Q: Which surface of the target does this binder cover? The target is an HTH domain-containing protein from Allobaculum, possibly one domain of it, and the binder is a 75-residue minibinder.
Target sequence: MNRNRFSEEQMTALAANPYTKAVFPTTIKFTDEFKAEFLRLYNQGCFPREIFVKLGYDPKIIGESRMSNTAYLISQSRKRHVIKEMKWPDWKAKSGHCAKSSIR
Starting binder sequence: SDYSMFEMADLFLRYAPFMTEKQANEFIDLVAEKVKNKSRKERAFAYKTMIRVAEDNGKKKIARRLKRLLKKVLA

Folding the sequences together gives this model.
């Protein structure tokens, strides 16, 4: 079954979000405002799923593959000057990521 | 670590430019363990995502290893 297709109901819900530029059965296009805010949160260390939720999207509708691909495409279209200063050991501490709800 | 496979793929995207070959191989070992019980489609997604990142960063040996892992998933 084609799980990358949006139903009519899903397209209606997606189109209602002001960050959505256009939606079609197999693709969604985001506004420049979405891309700028996505990148801002991404550079703070938020994971793609968290960013989509913060910007008003349902991860079950978008799908994990689209969320990951969006992060890839947005990060490739912009210079990642901040990443140059990050070091390999820091990723294990989850520094700078959006909070998981499991903070003690 | 408690990262999901999707979070691990994103960490690879972020940190690949700074990884040594040894560190990248260790990261692949962690991903392989994380996805061992996932569906064929989910395992393929993880390796495909990491392959393009490795290639973007000129990590030829890493990309070859990931392609072999993907081939096993798709076999």
């Amino acid at each position: 079954m084609n799980r990358n297709r949006f139903s009519e109901e899903q397209m209606t819900a997606l189109a209602a979000n002001p960050y959505t530029k256009a939606v079609f059965p197999t693709t969604i296009k985001f506004t420049d405002e979405f891309k700028a805010e996505f990148l801002r949160l991404y550079n703070q260390g938020c994971f793609p799923r968290e960013i989509f939720v913060k910007l008003g999207y349902d991860p079950k509708i978008i799908g994990e593959s689209r969320m990951s691909n969006t992060a890839y495409l947005i990060s490739q279209s912009r210079k990642r000057h901040v990443i140059k200063e990050m070091k390999w050991p820091d990723w294990k501490a989850k520094s700078g990521h959006c909070a998981k709800s499991s903070i003690r | 670590s408690d990262y999901s496979m999707f979070e691990m793929a994103d960490l690879f995207l972020r940190y690949a430019p700074f990884m040594t070959e040894k560190q990248a191989n260790e990261f692949i070992d962690l991903v392989a363990e994380k996805v061992k019980n996932k569906s064929r489609k989910e395992r393929a997604f993880a390796y495909k995502t990491m392959i393009r990142v490795a290639e973007d960063n000129g990590k030829k040996k890493i990309a070859r290893r990931l392609k072999r892992l993907l081939k096993k998933v798709l076999a």

A: It covers a groove-like patch with three parts. One is a helix face carrying the target's Glu64, Ser65, Ser68, Asn69 and Tyr72. Another is the stretch from target Tyr42 to Pro48. The third is a loop rich in aromatic and positive residues, including target Trp88, Trp91 and Lys94. Binder helix 1 runs along all three, helix 2 meets the two tryptophans, and helix 3 lies on the target helix. The structures and the binding outcomes discussed here all come from a structure prediction model, not from experiments.

Q: Take the starting design as the reference. What does the substitution Glu7Asp do, in helix 1?

A: Computed binding goes down sharply, and the reference stays. The binder's Glu7 packs on target Phe47 and forms a salt bridge with target Lys94, though it also sits near the like-charged target Glu50. With Asp7 the model finds no placement it trusts. Asp keeps the charge but is shorter, so it may reach Lys94 less well.

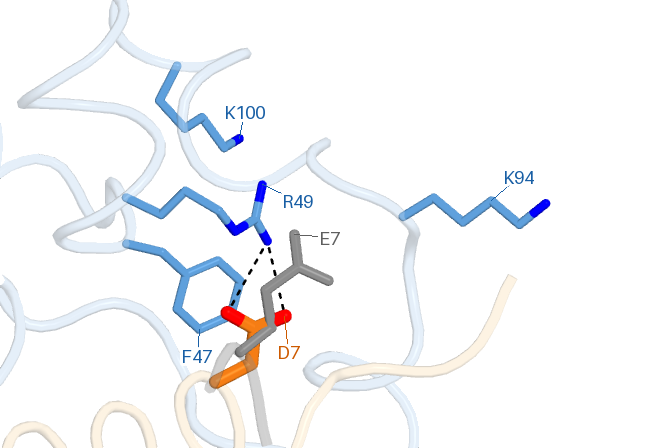
Close-up of Glu7Asp, with the old side chain in gray, the new one in orange and target residues including Phe47 and Lys94 in blue. Each close-up shows one of several predicted models, with close polar atoms joined by dashes; the text counts only contacts that most of the models share.

Q: And a variant with four substitutions: Glu7Gln in helix 1, Gln23Asp and Leu30Phe in helix 2, and Arg52Tyr in helix 3?

A: Computed binding falls a long way, so nothing is carried forward. In the reference, binder Gln23 packs on target Trp88, Leu30 packs on target Trp91, and Arg52 hydrogen-bonds to target Asn69 while packing on target Tyr72. The variant has no reliable pose, so the new contacts are unknown. Gln7 lacks the charge that pairs with target Lys94, which may contribute, but the four changes can't be separated.

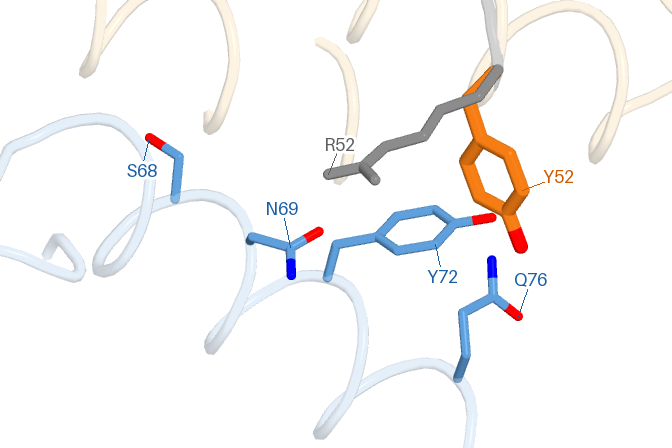
Close-up of Arg52Tyr, laid onto the earlier design's pose, with target Ser68, Asn69, Tyr72 and Gln76.

Q: What about Phe6Val and Leu13Tyr in helix 1, together with Leu30Phe in helix 2?

A: Computed binding again goes down by a large margin, leaving the reference unchanged. Binder Phe6 packs on target Glu64. Binder Leu13 packs on target Tyr72, and its backbone hydrogen-bonds to target Arg80. The prediction for the variant is too uncertain to show what replaces these contacts, and no one substitution can be blamed.

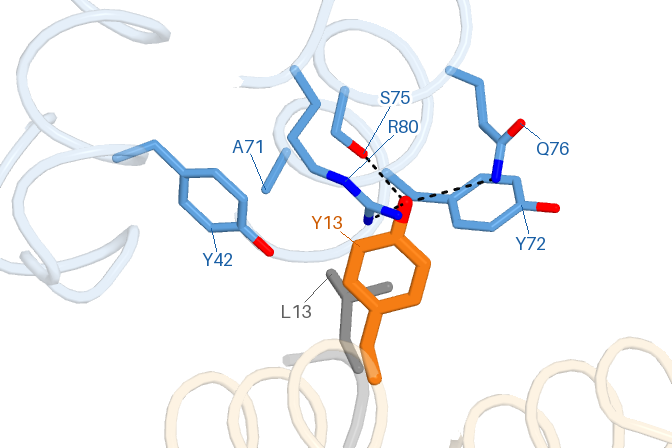
Close-up of Leu13Tyr, with target residues including Tyr42, Tyr72 and Arg80.

Q: How does Arg14Gln fare, on its own in helix 1?

A: Computed binding drops heavily, and Arg14 stays. That arginine hydrogen-bonds to the backbone of target Tyr42 and Cys46 and packs on target Tyr42 and Gly45. Gln14 yields no dependable pose. Gln is polar but shorter and uncharged, so it probably can't serve both places at once.

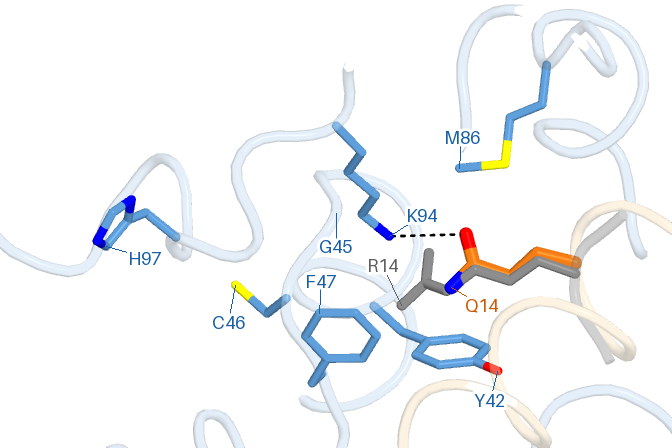
Close-up of Arg14Gln, with target residues including Tyr42, Gly45 and Cys46.

Q: Next, Leu30Arg and Val35Ile in helix 2, with Thr49Met in helix 3?

A: Computed binding goes up by a large margin, and this variant becomes the reference, with all three substitutions kept. Arg30 still packs on target Trp91, as Leu30 did. Position 35 has no steady target contact before or after. Met49 gains packing on target Ser68 and Tyr72, where Thr49 had none. Binder Tyr3 loses its hydrogen bonds to the backbone of target Trp91 and Lys94, and Glu7 is no longer close to target Glu50. The larger, less polar Met49 offers one plausible reason, but the gain belongs to the set.

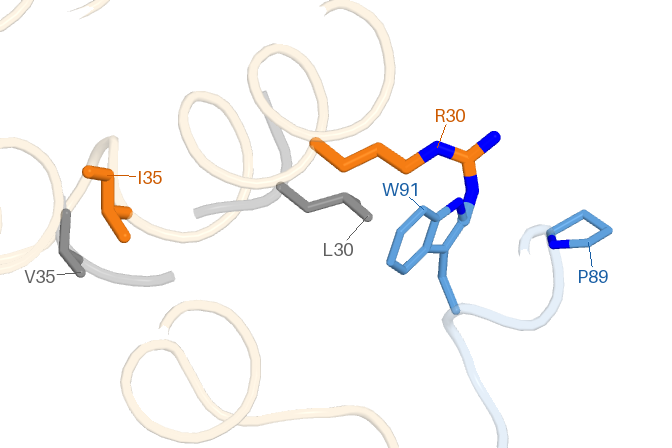
Close-up of Leu30Arg and Val35Ile, with target Pro89 and Trp91.

Q: With that new reference, what does Val53Trp do in helix 3?

A: Computed binding goes down greatly, so Val53 remains. Val53 packs on target Tyr72, whereas Trp53 makes only marginal contact with it. Binder Asp56 also loses its packing on that tyrosine. Tyr3 picks up a hydrogen bond and packing with target His97, which evidently doesn't compensate in the prediction. Trp is probably too bulky for this spot.

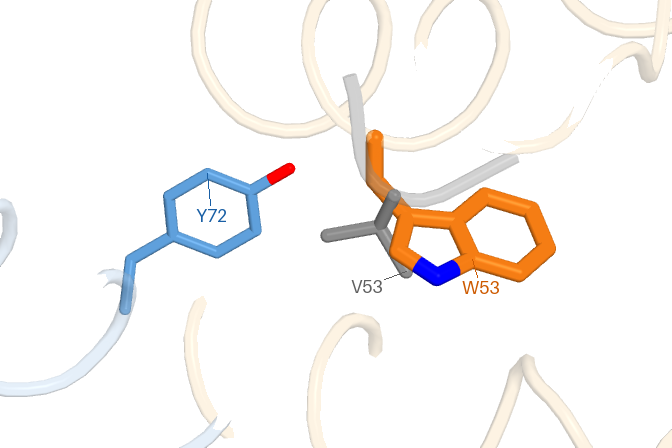
Close-up of Val53Trp, with target Tyr72.

Q: What of Glu7Ala in helix 1, Phe27Trp in helix 2 and Lys41Arg in helix 3?

A: Computed binding is far lower, and none of the three is adopted. Glu7 holds its salt bridge with target Lys94, which Ala cannot form. Binder Phe27 packs on target Trp88 and Trp91, while Lys41 has no steady target contact. The model offers no firm pose for the variant. The lost charge at position 7 is a likely factor, but the roles of the others stay open.

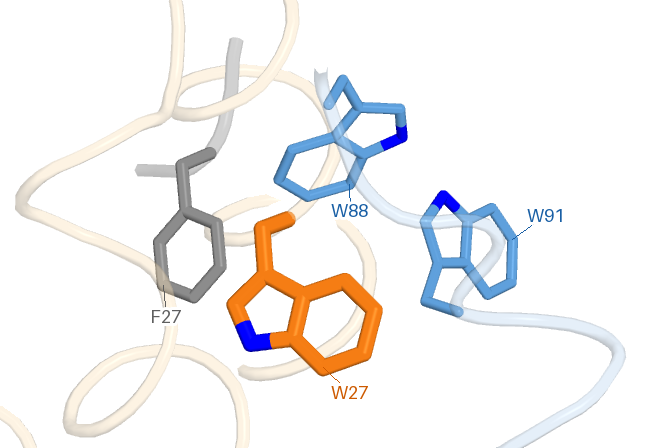
Close-up of Phe27Trp, with target Trp88 and Trp91.

Q: Consider Gln23Ile and Arg30Phe in helix 2, plus Phe45Asn in helix 3.

A: Computed binding goes down, again by a lot, and the reference holds. Gln23 packs on target Trp88, Arg30 on target Trp91, and Phe45 on target Ser65 and Ser68. No convincing arrangement emerges for the variant. Asn45 is smaller and more polar than Phe, so it may cover the target helix less well, though the other two changes could matter as much.

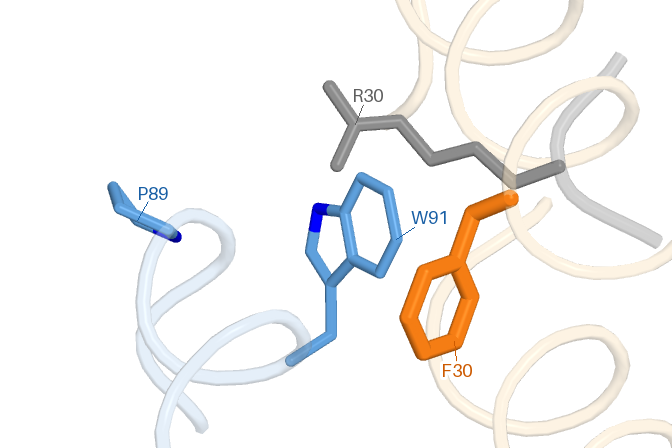
Close-up of Arg30Phe, with target Pro89 and Trp91.

Q: And Leu66Ala alone, in helix 4?

A: Computed binding is essentially unchanged, so the reference keeps Leu66. Neither side chain has a steady target contact, which fits the flat result. Elsewhere, binder Arg14 gains packing on target Met86 and Tyr15 a hydrogen bond to the backbone of target Lys87, while Tyr3 loses packing on target Trp91 and Phe27 on target Trp88.

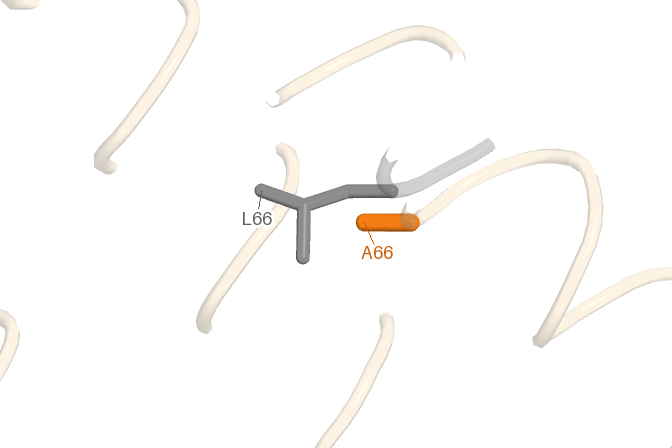
Close-up of Leu66Ala, where no target residue is close enough to be drawn.

Q: What happens with Asp2Asn in the N-terminal loop, Arg30Val in helix 2, and Phe45Tyr and Val53Leu in helix 3?

A: Computed binding decreases strongly, and all four are dropped. Binder Asp2 only grazes target Lys94. Arg30 packs on target Trp91, Phe45 on target Ser65 and Ser68, and Val53 on target Tyr72. The variant's pose can't be relied on, so the contacts don't show which change does the damage.

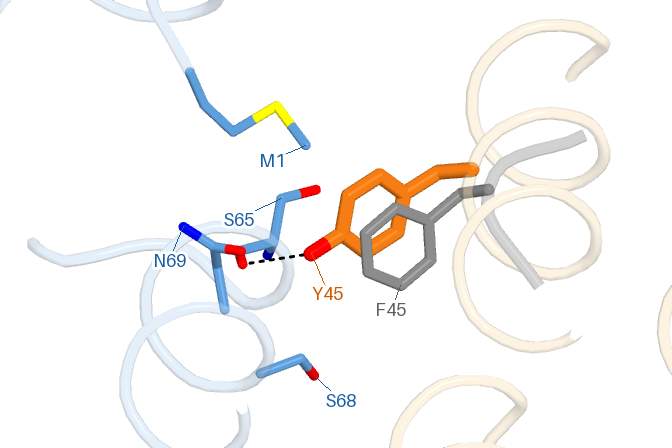
Close-up of Phe45Tyr, with target Met1, Ser65, Ser68 and Asn69.

Q: How about Arg14Tyr in helix 1, Pro17Leu in the loop after it, and Lys41Tyr and Asp56Ser in helix 3?

A: Computed binding goes down substantially, so the reference is untouched. Arg14 keeps its hydrogen bonds to the backbone of target Tyr42 and Cys46. Pro17 has slight contact with target Arg80, Lys41 has none that is steady, and Asp56 both hydrogen-bonds to and packs on target Tyr72. The model commits to no pose here. Tyr14 lacks arginine's positive charge, a possible cause among several.

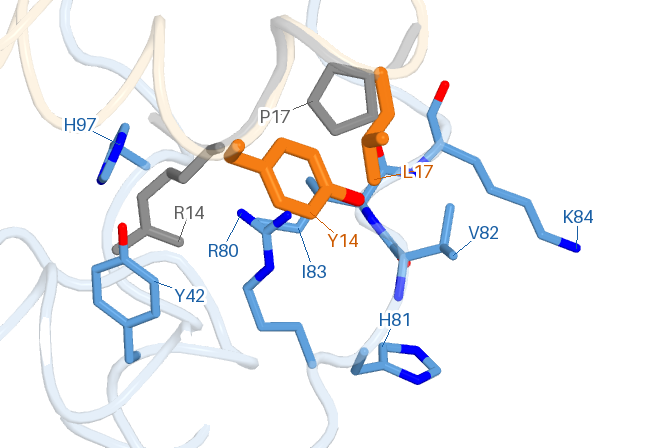
Close-up of Arg14Tyr and Pro17Leu, laid onto the earlier design's pose, with target residues including Tyr42 and Arg80.

Q: Then Asp10Phe and Tyr15Met in helix 1, with Phe45Leu in helix 3?

A: Computed binding is much reduced, and nothing carries over. Binder Asp10 hydrogen-bonds to target Tyr42 and packs on target Tyr42, Phe47 and Pro48. Tyr15 packs on target Met86 and Trp88, and Phe45 on target Ser65 and Ser68. What the variant does instead is unclear, for want of a credible pose. Phe10 cannot make a side-chain hydrogen bond, which may hurt, but the other two changes are entangled with it.

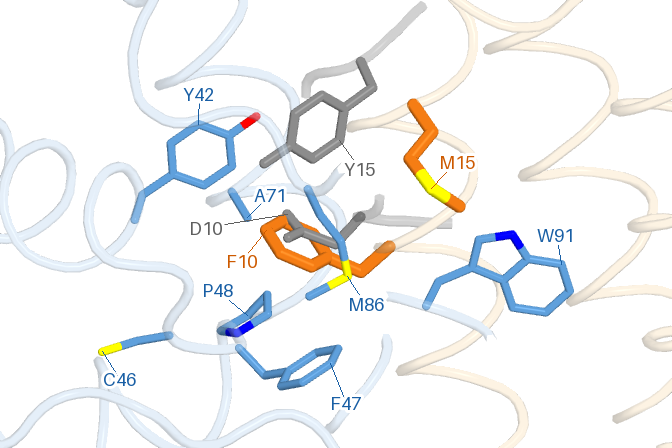
Close-up of Asp10Phe and Tyr15Met, with target residues including Tyr42, Phe47, Pro48 and Met86.

Q: What about Phe6Met in helix 1, Phe27Trp in helix 2, and Lys41Tyr and Arg52Phe in helix 3?

A: Computed binding goes down markedly, and the reference stands. Phe6 packs on target Glu64, Phe27 on target Trp88 and Trp91, and Arg52 hydrogen-bonds to target Asn69 and packs on target Tyr72. Lys41 lacks a steady contact. Once more the predicted placement is untrustworthy. Phe52 can't hydrogen-bond to Asn69 through its side chain, one possible reason among the four changes.

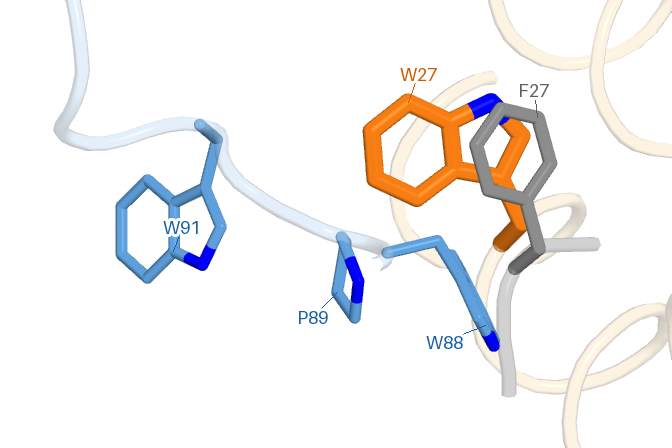
Close-up of Phe27Trp, with target Trp88, Pro89 and Trp91.

Q: Does Ala9Leu, a single substitution in helix 1, change anything?

A: Computed binding goes up clearly, and Leu9 joins the reference. Position 9 has no steady target contact with either residue. The one recorded gain is binder Phe45 packing on target Asn69. The contacts barely account for the improvement, so its cause remains open.

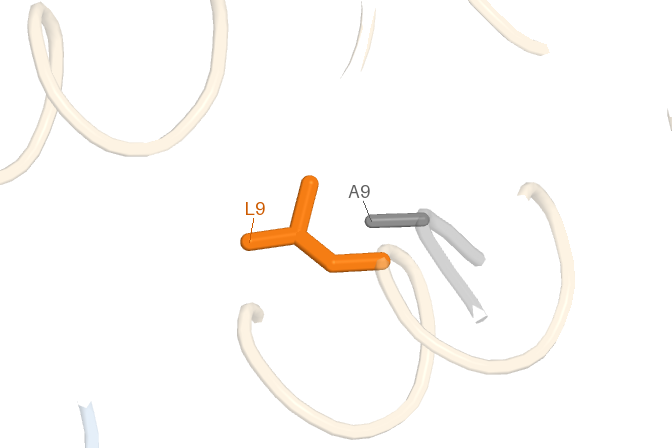
Close-up of Ala9Leu, where no target residue is close enough to be drawn.

Q: On that reference, what do Asp2Glu in the N-terminal loop, Tyr15Trp in helix 1, Glu42Leu in helix 3 and Leu66Ala in helix 4 do together?

A: Computed binding goes up plainly, and all four are kept. Glu2 lightly touches target Trp91, Lys92 and Lys94, where Asp2 reached only Lys94. Trp15 packs on target Met86, Lys87 and Trp88, exchanging Tyr15's contact with target Pro89 for one with Lys87. Leu42 brushes target Ser65, and Ala66 stays clear of the target. Binder Ser1 gains a backbone-to-backbone hydrogen bond with target Lys94, and Glu26 gains one to target Trp88. Leu66Ala alone made no difference earlier, so the gain probably lies with the other three, unresolved among them.

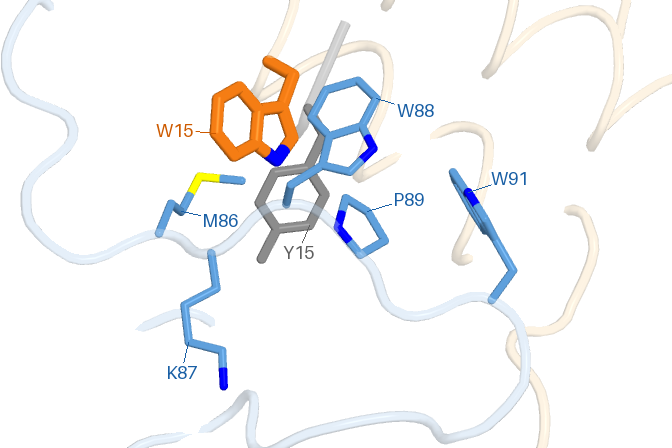
Close-up of Tyr15Trp, with target Met86, Lys87, Trp88, Pro89 and Trp91.

Q: Now Ser1Asn and Glu2Arg in the N-terminal loop, Gln23Val in helix 2 and Arg52Asn in helix 3?

A: Computed binding goes down steeply, so the reference stays put. The binder shifts on the target. Asn1 loses the backbone hydrogen bond with target Lys94, and Arg2 loses its predecessor's light contacts. Val23 packs on target Met86 instead of Trp88. Asn52 still packs on target Tyr72 but no longer hydrogen-bonds to target Asn69. Arg2 brings positive charge towards target lysines, which may be unfavorable, yet the blame can't be divided.

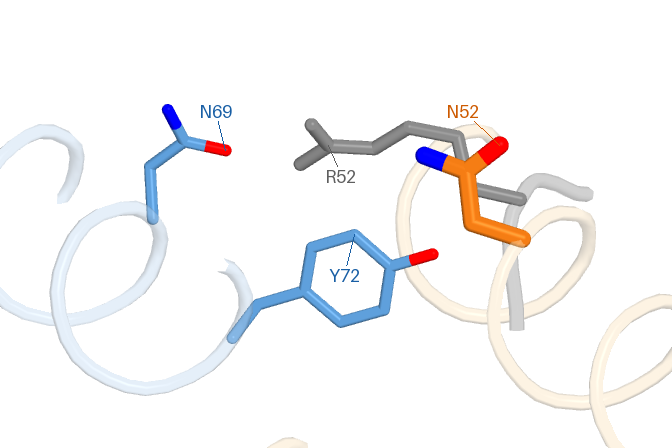
Close-up of Arg52Asn, with target Asn69 and Tyr72.

Q: And Asp10Met by itself in helix 1?

A: Computed binding drops far, and Asp10 is retained. Met10 still packs on target Phe47 and Pro48 and adds target Ser68, but it loses packing on target Tyr42. The hydrogen bond to Tyr42 now comes from the binder's backbone rather than its side chain. Binder Glu26 also loses its hydrogen bond to target Trp91. Losing the polar, charged side chain beside Tyr42 probably outweighs the added packing.

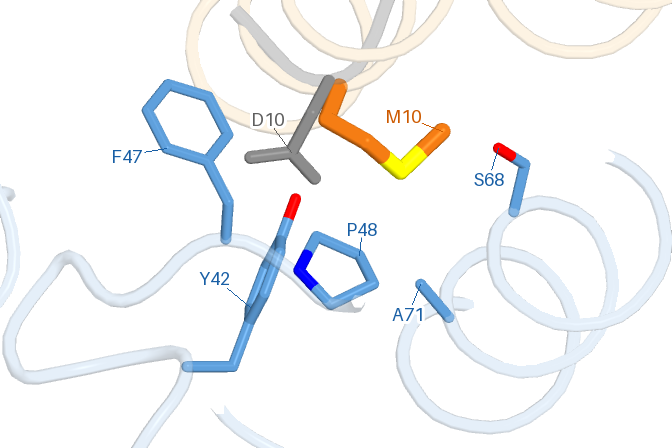
Close-up of Asp10Met, with target Tyr42, Phe47, Pro48, Ser68 and Ala71.

Q: What about Phe6Tyr in helix 1, Arg30Leu in helix 2 and Ala44Val in helix 3?

A: Computed binding goes down, plainly but less drastically, and the three are set aside. Tyr6 still packs on target Glu64 and Leu30 on target Trp91, while position 44 has no steady contact either way. Binder Met8 loses packing on target Trp91, Leu11 on target Pro89 and Glu26 on target Trp88. Those losses fit the decline but don't say which substitution causes it.

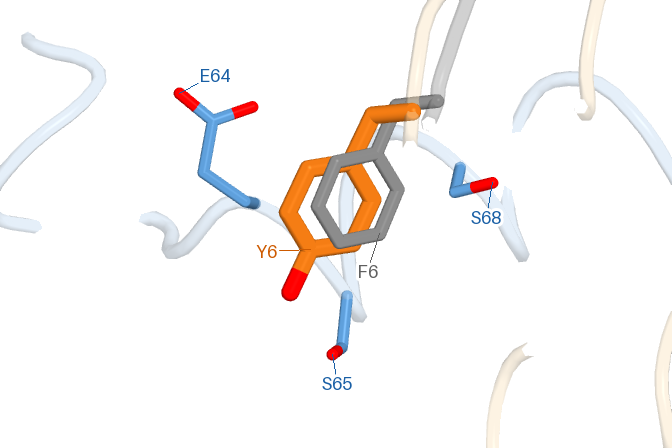
Close-up of Phe6Tyr, with target Glu64, Ser65 and Ser68.

Q: Which design comes out best overall, then?

A: The best is the reference carrying Asp2Glu, Ala9Leu, Tyr15Trp, Leu30Arg, Val35Ile, Glu42Leu, Thr49Met and Leu66Ala. Its computed binding is far above the starting design's, with a confident predicted interface. Whether it binds in reality is unknown.
Final binder sequence: SEYSMFEMLDLFLRWAPFMTEKQANEFIDRVAEKIKNKSRKLRAFAYKMMIRVAEDNGKKKIARRAKRLLKKVLA

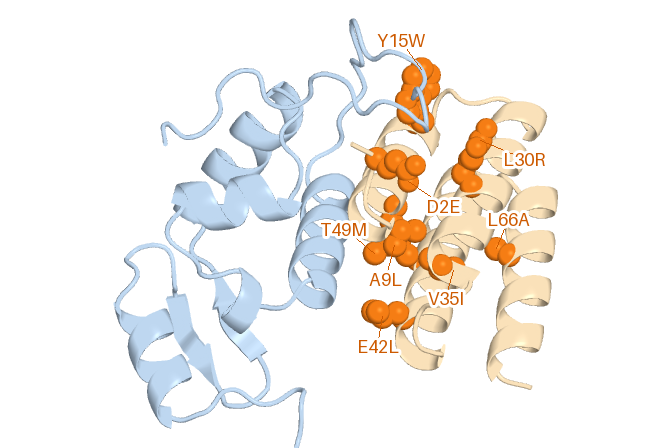
The whole final complex, with the target in pale blue, the binder in pale orange and the side chains that differ from the start as orange spheres.

Q: So what does this target want from a binder?

A: The predictions most clearly favor keeping three helix 1 residues, each tested by a single substitution. Position 7 wants a glutamate for target Lys94, and even aspartate does poorly. Position 10 wants aspartate beside target Tyr42, not a greasy side chain. Position 14 wants arginine for the backbone of target Tyr42 and Cys46.

On helix 3, position 53 favors a modest side chain such as valine against target Tyr72, and tryptophan is best avoided. Phe45 and Arg52 also look worth keeping, the first packing on the target helix and the second bonding to Asn69. Their replacements always came in groups, so that advice is softer. Methionine at 49 adds contact in a group that improves the prediction.

Facing target Trp88 and Trp91, the predictions favor Gln23, Phe27 and Arg30, with tryptophan at 15 reaching Met86 to Trp88. This too rests on grouped changes. Away from the interface, position 66 tolerates alanine, while leucine at 9 helps for reasons the contacts leave unexplained.